Engineer: A lysine sits in a loop of our target, an EVE domain-containing protein, just after an isoleucine and a proline. We have a 72-residue minibinder aimed at that site.

The target sequence is MTNYWLMITDQENWEIIKKHHVYATNTKKIFESLTKMDIVVMYLIPKQISGVYTISNLTSSKKVMFHNKKYNYYFELTPKLVPDKPKSIIKKDRFEFINKISIFKNTSHWGGVIMGKSILEITEEDYNLFKKKINNKY

The starting binder is MERFAPLYALEFLDDEGYEEALENAKLVSEVEEKNGDTVTQTLTFKFTDAKGVERKKRVIFINGEFSKIEEV

Co-folded model of the target and the binder:
Amino acid sequence: MTNYWLMITDQENWEIIKKHHVYATNTKKIFESLTKMDIVVMYLIPKQISGVYTISNLTSSKKVMFHNKKYNYYFELTPKLVPDKPKSIIKKDRFEFINKISIFKNTSHWGGVIMGKSILEITEEDYNLFKKKINNKY
Amino acid sequence: MERFAPLYALEFLDDEGYEEALENAKLVSEVEEKNGDTVTQTLTFKFTDAKGVERKKRVIFINGEFSKIEEV
Repeated sequence: MTNYWLMITDQENWEIIKKHHVYATNTKKIFESLTKMDIVVMYLIPKQISGVYTISNLTSSKKVMFHNKKYNYYFELTPKLVPDKPKSIIKKDRFEFINKISIFKNTSHWGGVIMGKSILEITEEDYNLFKKKINNKY
Repeated sequence: MERFAPLYALEFLDDEGYEEALENAKLVSEVEEKNGDTVTQTLTFKFTDAKGVERKKRVIFINGEFSKIEEV
């Protein structure tokens, strides 16, 4: 069974992710919740979708730093659908998502859902909506 | 409040319909005030709207949670 996730990043970390194809956490429980072949949507703060990846490996042996901080656990990522530049979610697009994306559907403030979070579980339907955004030119 | 508070404040500005802030907002000030057990963080941004008019907005967090946006 394939699980679907939203990984949250900023521009600085996104540059590192693009180069090394890894995402990091120090939370063992999070590391144990994801598995190979899971699908990841990369959310770039603020209001951008930067790509879709699959998890190709889980490891604790990487030395990649994020914000000059070392991490204990790494997800190796394989690009699945990565546009040349991140796609902005604009006001018009939000009607497509506001009542449909499972983690956002009961709030007008996406900032409140993602603030302080690194990885959130999403549904296959959520993934399909994000994939549609990446494939469309708005 | 984490080091990335301005980026999250931009999320909330867009949530409230000020999408031009994502394109050109600049942080003017960041003030933290503690009154008893209450910590209030106020981030003031300026940005230019679609008509070329400069706007100033305060994004206010109380005890690490979003509270409101107000006009300066």

How do they meet?

Analyst: Every structure and binding effect here is inferred by computation, not observed. The binder's first helix lays Leu7 and Tyr8 against the target's Ile45, and Phe12 against its stretch from His109 to Met115. The binder's Glu11, Asp14 and Asp15 form salt bridges with that lysine, Lys47.

Engineer: What happens with Phe4Arg and Glu16Asp, both in the binder's first helix?

Analyst: The mutant is a poorer predicted binder. Phe4 rests against the target's His67, and Glu16 hydrogen-bonds to its His109. The mutant cannot be placed reliably, so its own contacts are unknown, and the starting design remains the parent.

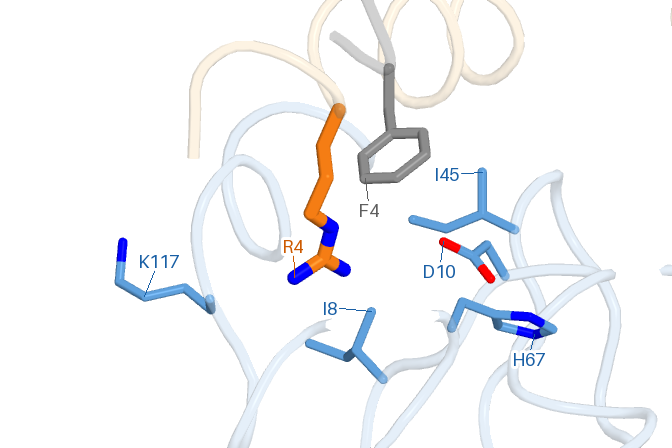
Phe4Arg near the target's Asp10, Ile45 and His67, with the old side chain gray, the new one orange and target residues blue. Here and below, any dashes link polar atoms that lie close in one sampled model; the text goes by what most predictions agree on, which may be fewer bonds.

Engineer: And Glu11Gln with Asp14Glu and Gly17Glu?

Analyst: Predicted affinity is much lower, with no dependable pose. Glu11 hydrogen-bonds to the target's Tyr43 and Lys47 backbone, besides pairing with the lysine's charge, which glutamine cannot do. Asp14's acid group, paired with the target's Lys47 and Arg94, also moves outward, while Gly17 has no steady contact to lose.

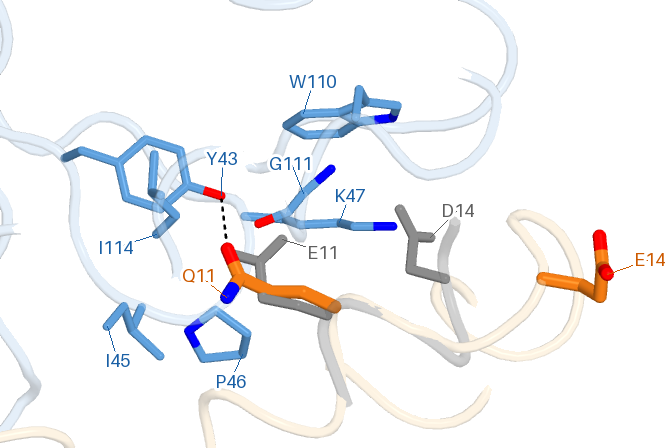
Glu11Gln and Asp14Glu beside the target's Tyr43, Pro46 and Lys47.

Engineer: What about Met1Leu, Asp15Asn and Glu16Met?

Analyst: That mutant badly underperforms in silico, and its placement is uncertain. Asp15 links the target's Lys47 to the backbone of Trp110 and Gly111; asparagine keeps the shape but drops the charge. Methionine is ill suited to Glu16's hydrogen bond, and Met1 has no stable contact.

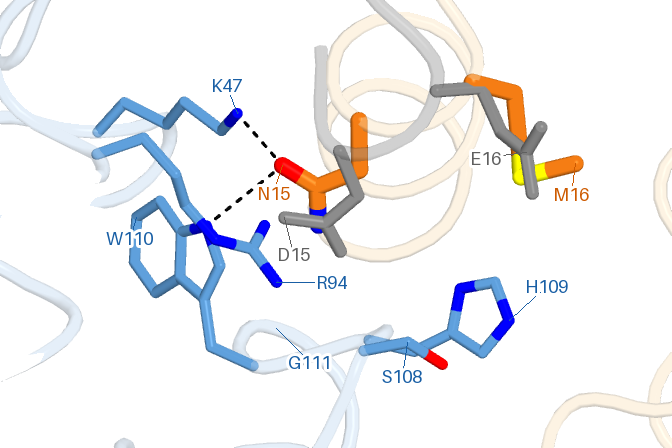
Asp15Asn and Glu16Met near the target's Lys47, His109 and Trp110.

Engineer: Suppose we make Glu11Phe, Phe12Asn and Leu22Tyr.

Analyst: The modelled interface deteriorates sharply, leaving no trustworthy pose. Position 11 loses its polar network, and position 12 loses the ring lying over the target's Gly111 and Gly112. Tyrosine also adds bulk where Leu22, in the second helix, meets the target's Pro46 and Lys47. Any of these could contribute.

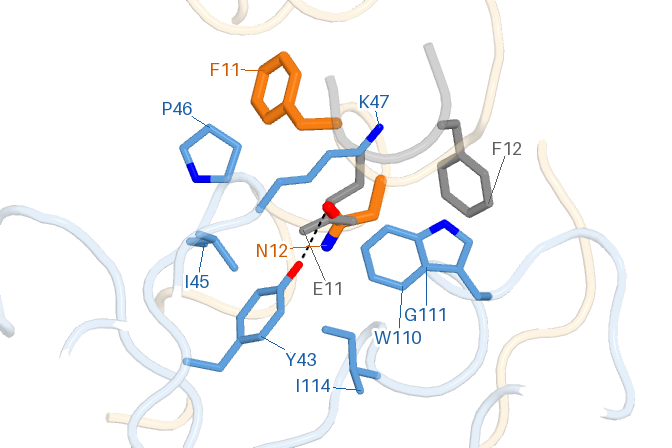
Glu11Phe and Phe12Asn near the target's Tyr43, Lys47 and Gly111.

Engineer: How do Phe4Arg, Asp14Ala and Glu16Asp do together?

Analyst: They are far superior by the score, and this mutant becomes the parent. Arg4 trades the His67 contact for packing against the target's Thr9, Asp10 and Ile45, with a salt bridge to Asp10. Ala14 gives up its salt bridges but still touches Lys47, and Asp16 keeps the bond to His109. The binder's Arg3 now pairs with the target's Asp10 and Glu12, and Tyr8 bonds to its Gly116 backbone, though Glu11's backbone loses a bond to Lys47.

Only Asp14Ala separates this from the first mutant, so it makes the difference in this background. Alanine may stabilize the helix or relieve crowding of acids around Lys47.

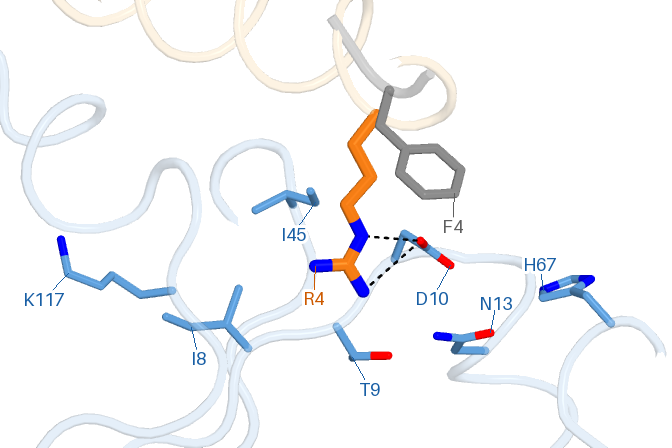
Phe4Arg beside the target's Thr9, Asp10 and Ile45.

Engineer: Next, Pro6Lys in the first helix and Val53Ile in the third strand?

Analyst: Predicted affinity is essentially unchanged, so the parent stays. Neither position engages the target steadily, before or after. The binder's Arg3 gains a hydrogen bond to the target's His67, without evident benefit.

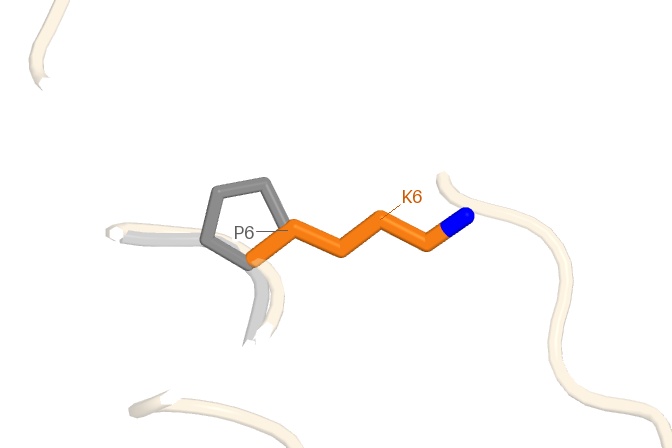
Pro6Lys, with no target residue close enough to draw.

Engineer: What comes of Tyr8Glu with Phe12Lys?

Analyst: A far poorer predicted binder, with no reliable placement. Both rings lean on the target's Met115, with Tyr8 also covering Ile45 and Phe12 the two glycines. Charged side chains probably suit this largely nonpolar surface badly, since burying them means shedding water.

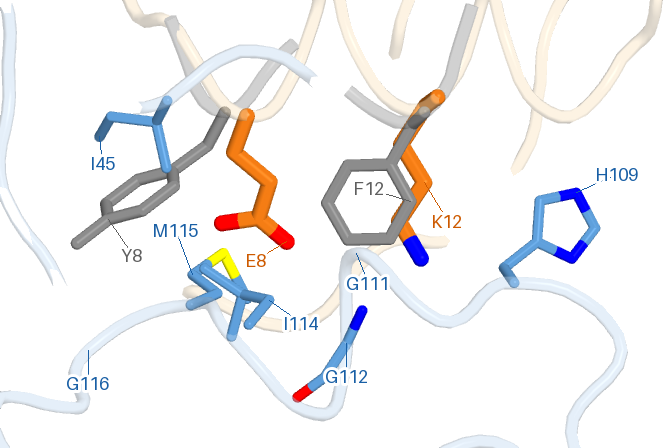
Tyr8Glu and Phe12Lys overlaid on the parent's pose, near the target's Ile45, Gly112 and Met115.

Engineer: And Leu10Val with Asp16Glu?

Analyst: The pair is far inferior by the score. Val10 still touches the target's Pro46, and Glu16 keeps the His109 bond while adding packing there. The binder's Asp15, however, loses its bond to the target's Trp110 backbone. Valine's weaker preference for helices might matter, but the contacts do not fully explain so large a drop.

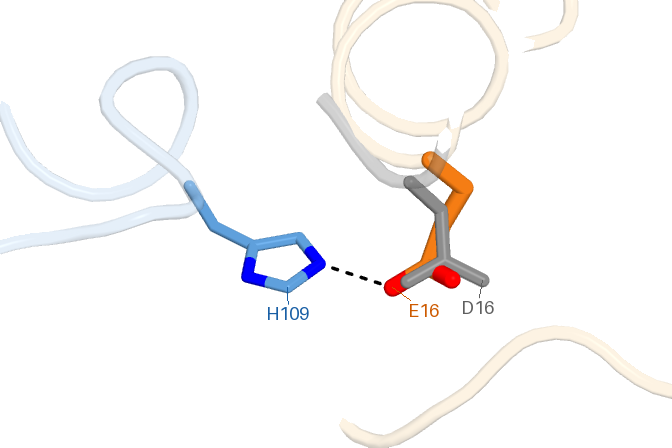
Asp16Glu beside the target's His109.

Engineer: How about Asp16Asn, plus Phe61Thr in the third strand?

Analyst: The modelled interface deteriorates. Asn16 only grazes the target's His109, and Thr61 no longer reaches Met115. The binder's Phe12 also slips off Gly111, Gly112 and Met115. New contacts from Glu11 to the target's Gly111 and from Phe66 to its Met115 apparently fail to compensate.

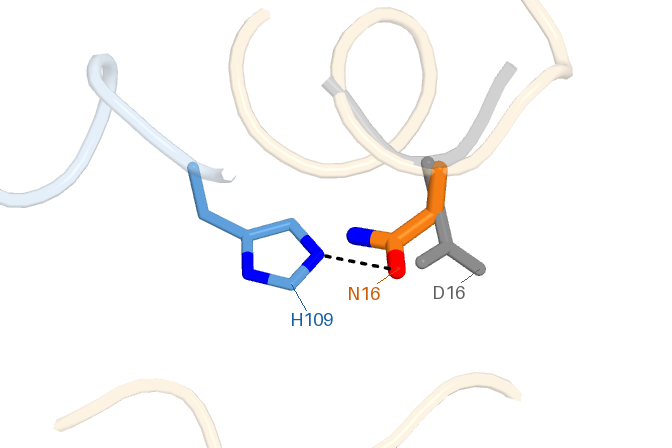
Asp16Asn beside the target's His109.

Engineer: What do Glu11Ile, Asp15Ser and Glu19Tyr give?

Analyst: Much lower predicted affinity, and no settled pose. Both remaining salt bridges to the target's Lys47 become impossible. Tyrosine also replaces Glu19, which touches the target's Ile90 and bonds to its Lys91 backbone. Lost charge pairing is a plausible cause, though it is not isolated.

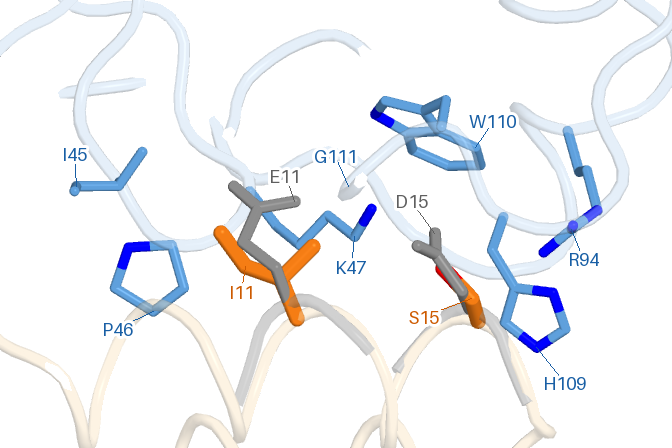
Glu11Ile and Asp15Ser overlaid on the parent's pose, near the target's Lys47, Trp110 and Gly111.

Engineer: Consider Arg3Lys with Asp15Pro.

Analyst: It underperforms severely in silico and cannot be positioned with confidence. Lysine keeps the charge but lacks the broad guanidinium group of Arg3, which pairs with the target's Asp10 and Glu12. Proline removes the acid facing the target's Lys47 and may distort the helix.

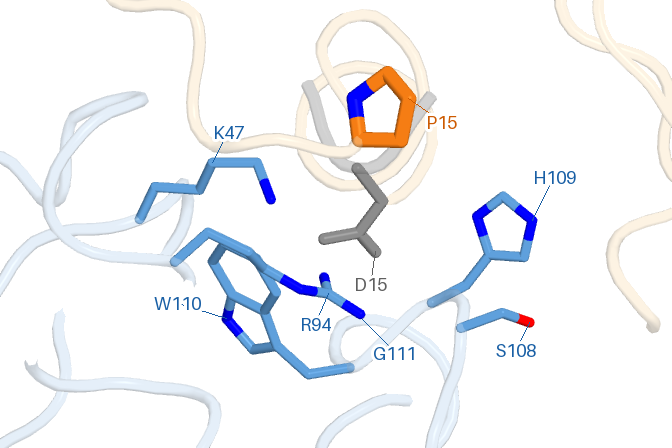
Asp15Pro near the target's Lys47, Trp110 and Gly111.

Engineer: And Arg4Glu, Ala14Pro and Phe66Tyr?

Analyst: By the score that is far inferior, and the pose is unresolved. Glutamate would repel the target's Asp10, which Arg4 attracts. Proline could disrupt the helix beside the target's Lys47, and tyrosine adds a hydroxyl where Phe66, in the fourth strand, meets its His109.

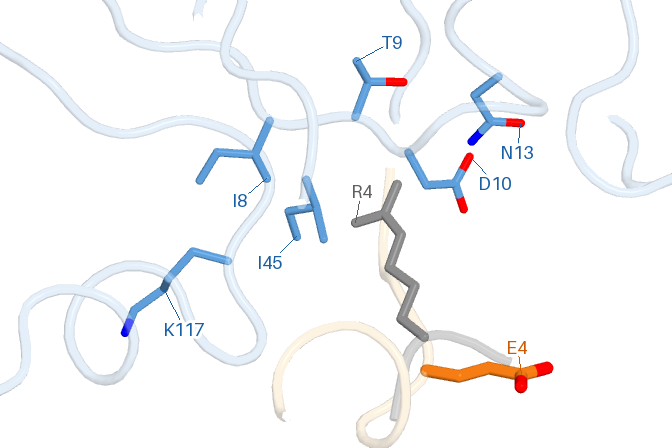
Arg4Glu near the target's Thr9, Asp10 and Ile45.

Engineer: What about Asp15Asn with Phe61Trp?

Analyst: Predicted affinity is far lower, again without a credible pose. Tryptophan may be too large where Phe61 meets the target's Met115. Both mutants carrying Asn15 fare badly, which suggests the charge facing the target's Lys47 matters, although neither tests it alone.

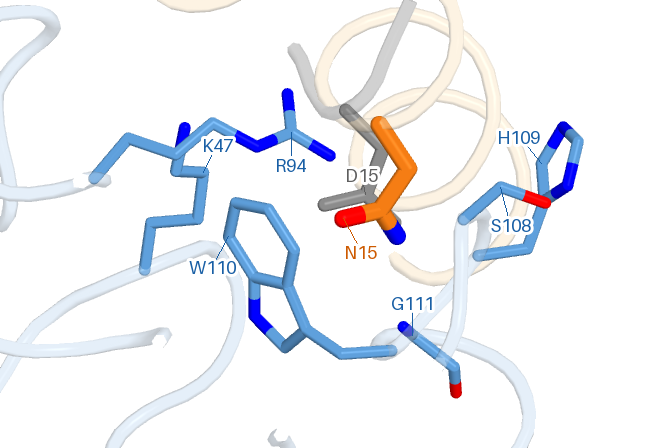
Asp15Asn near the target's Lys47, Trp110 and Gly111.

Engineer: Take Glu2Gly near the N-terminus and Glu30Met in the first strand.

Analyst: This mutant outperforms the parent in silico and takes its place. Neither position has a steady target contact before or after, so the contacts offer no explanation. Reduced negative charge or a change in the binder's own conformation might contribute.

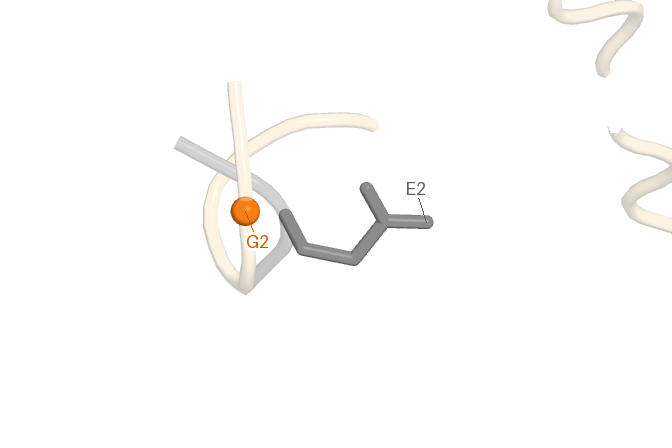
Glu2Gly, with no target residue near enough to show.

Engineer: From there, Glu11Asp, Phe61Arg and Phe66Ile?

Analyst: The modelled interface deteriorates greatly, and no clear pose emerges. Aspartate keeps the charge but may be too short to span the target's Tyr43 and Lys47. The binder's strands also lose the rings that rest on the target's Met115 and His109.

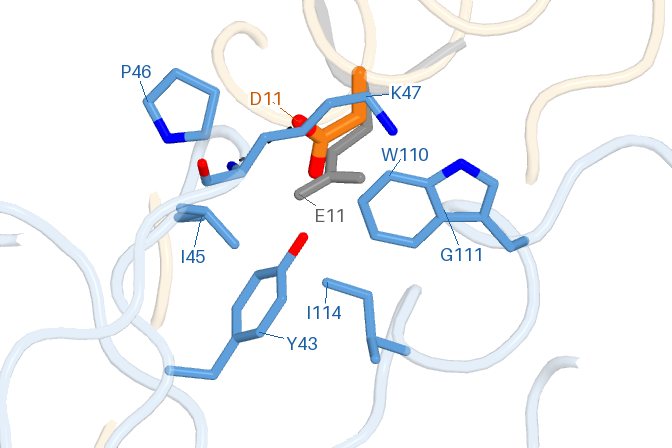
Glu11Asp near the target's Tyr43, Pro46 and Lys47.

Engineer: How does Leu7Asn with Glu11Gln fare?

Analyst: It is a much poorer predicted binder, of uncertain placement. Asparagine puts a polar group where Leu7 lies against the target's Ile45 and Asp10. Glutamine preserves Glu11's reach but cannot form its salt bridge to the target's Lys47.

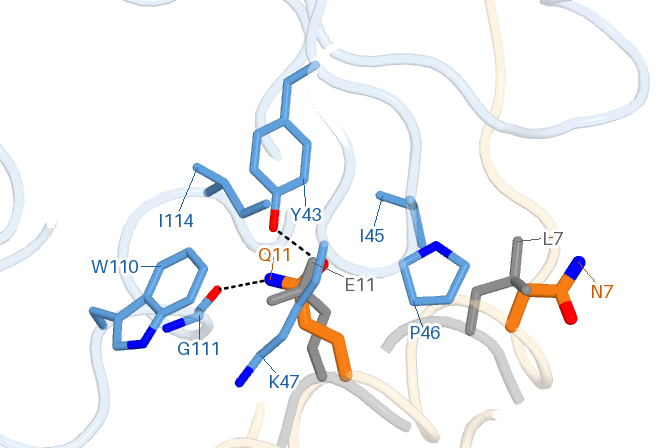
Leu7Asn and Glu11Gln near the target's Tyr43, Ile45 and Lys47.

Engineer: And Arg4Ser, Asp15Glu and Glu19Arg?

Analyst: They underperform heavily in silico, with no firm pose. Serine cannot replace Arg4's salt bridge to the target's Asp10. A longer acid at 15 may overshoot the Trp110 and Gly111 backbone, and Arg19 would bring positive charge up to the target's Lys91.

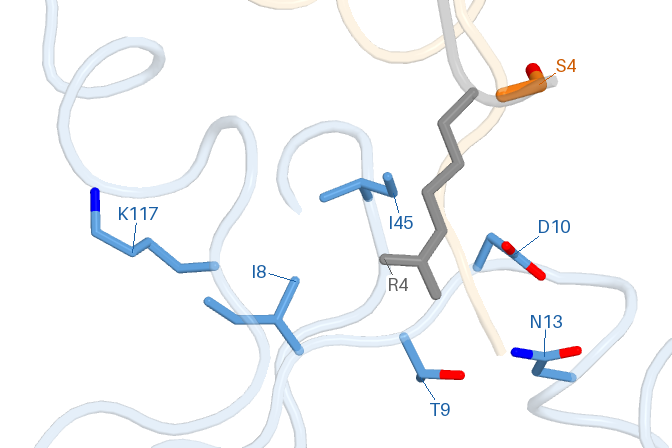
Arg4Ser overlaid on the parent's pose, near the target's Thr9, Asp10 and Ile45.

Engineer: What of Leu7Ile, Tyr8Gln and Asp16Arg?

Analyst: The mutant is markedly inferior by the score, and its position is in doubt. Isoleucine reshapes the surface offered to the target's Ile45, while glutamine removes the ring spanning Ile45 and Met115. Arginine replaces the short acid bonded to the target's His109 with a long base. Their shares cannot be separated.

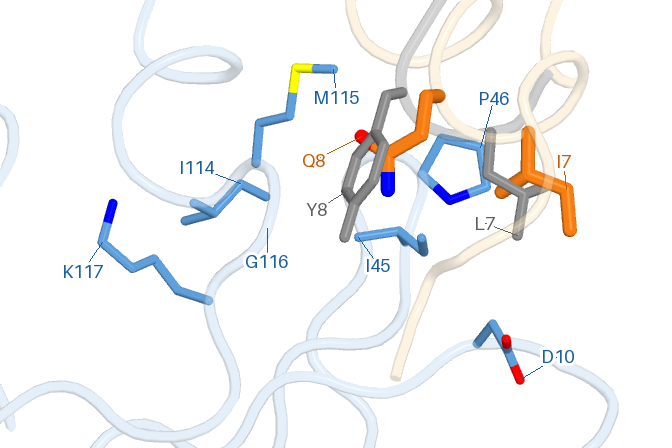
Leu7Ile and Tyr8Gln near the target's Ile45, Met115 and Gly116.

Engineer: And Arg4Lys, Glu11Lys and Ala14Gly?

Analyst: Predicted affinity is much lower, and the model finds no convincing pose. Lys11 would set like charge against the target's Lys47. Glycine removes the methyl touching that lysine and may loosen the helix, while Lys4 might pair differently with the target's Asp10.

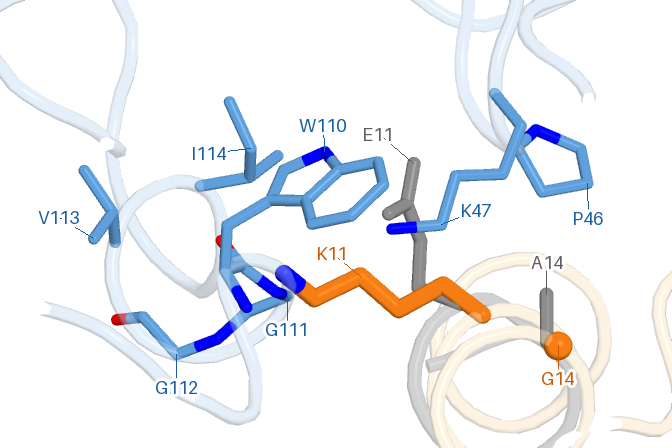
Glu11Lys and Ala14Gly overlaid on the parent's pose, near the target's Pro46, Lys47 and Trp110.

Engineer: Which design comes out on top?

Analyst: The parent carrying Glu2Gly, Phe4Arg, Asp14Ala, Glu16Asp and Glu30Met. It is far superior to the start by the score, with a confidently modelled interface.

Its sequence is MGRRAPLYALEFLADDGYEEALENAKLVSMVEEKNGDTVTQTLTFKFTDAKGVERKKRVIFINGEFSKIEEV

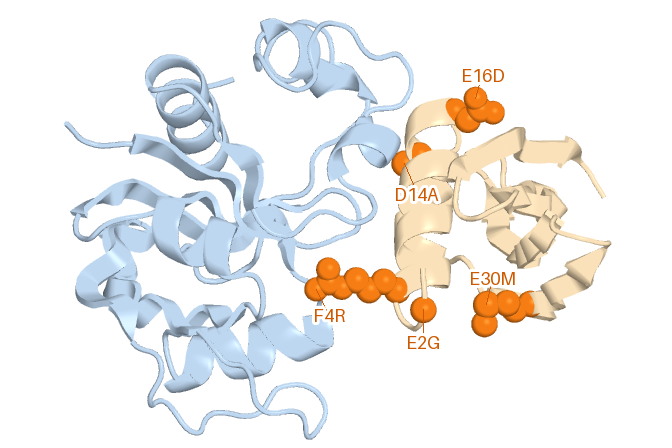
The final complex, with the target pale blue, the binder pale orange and side chains that differ from the start as orange spheres.

Engineer: So what does this target want from a binder?

Analyst: The predictions favor glutamate at binder position 11 and aspartate at 15, pairing with the target's Lys47 and bonding to its Tyr43 and the Trp110 and Gly111 backbone. Between them, alanine is preferred at 14, so an extra salt bridge need not help. Arginines at 3 and 4 suit the target's acidic patch around Asp10, at least alongside Ala14, and aspartate at 16 suits its His109.

They also favor keeping the binder's Leu7, Tyr8, Leu10, Phe12 and Phe61 over the target's Ile45, Pro46, paired glycines and Met115. They disfavor charged or small polar replacements in that packing, proline or glycine at 14, and neutralizing or resizing the acids at 11 and 15. Since every mutant combines substitutions, most of these preferences remain inferences about individual positions.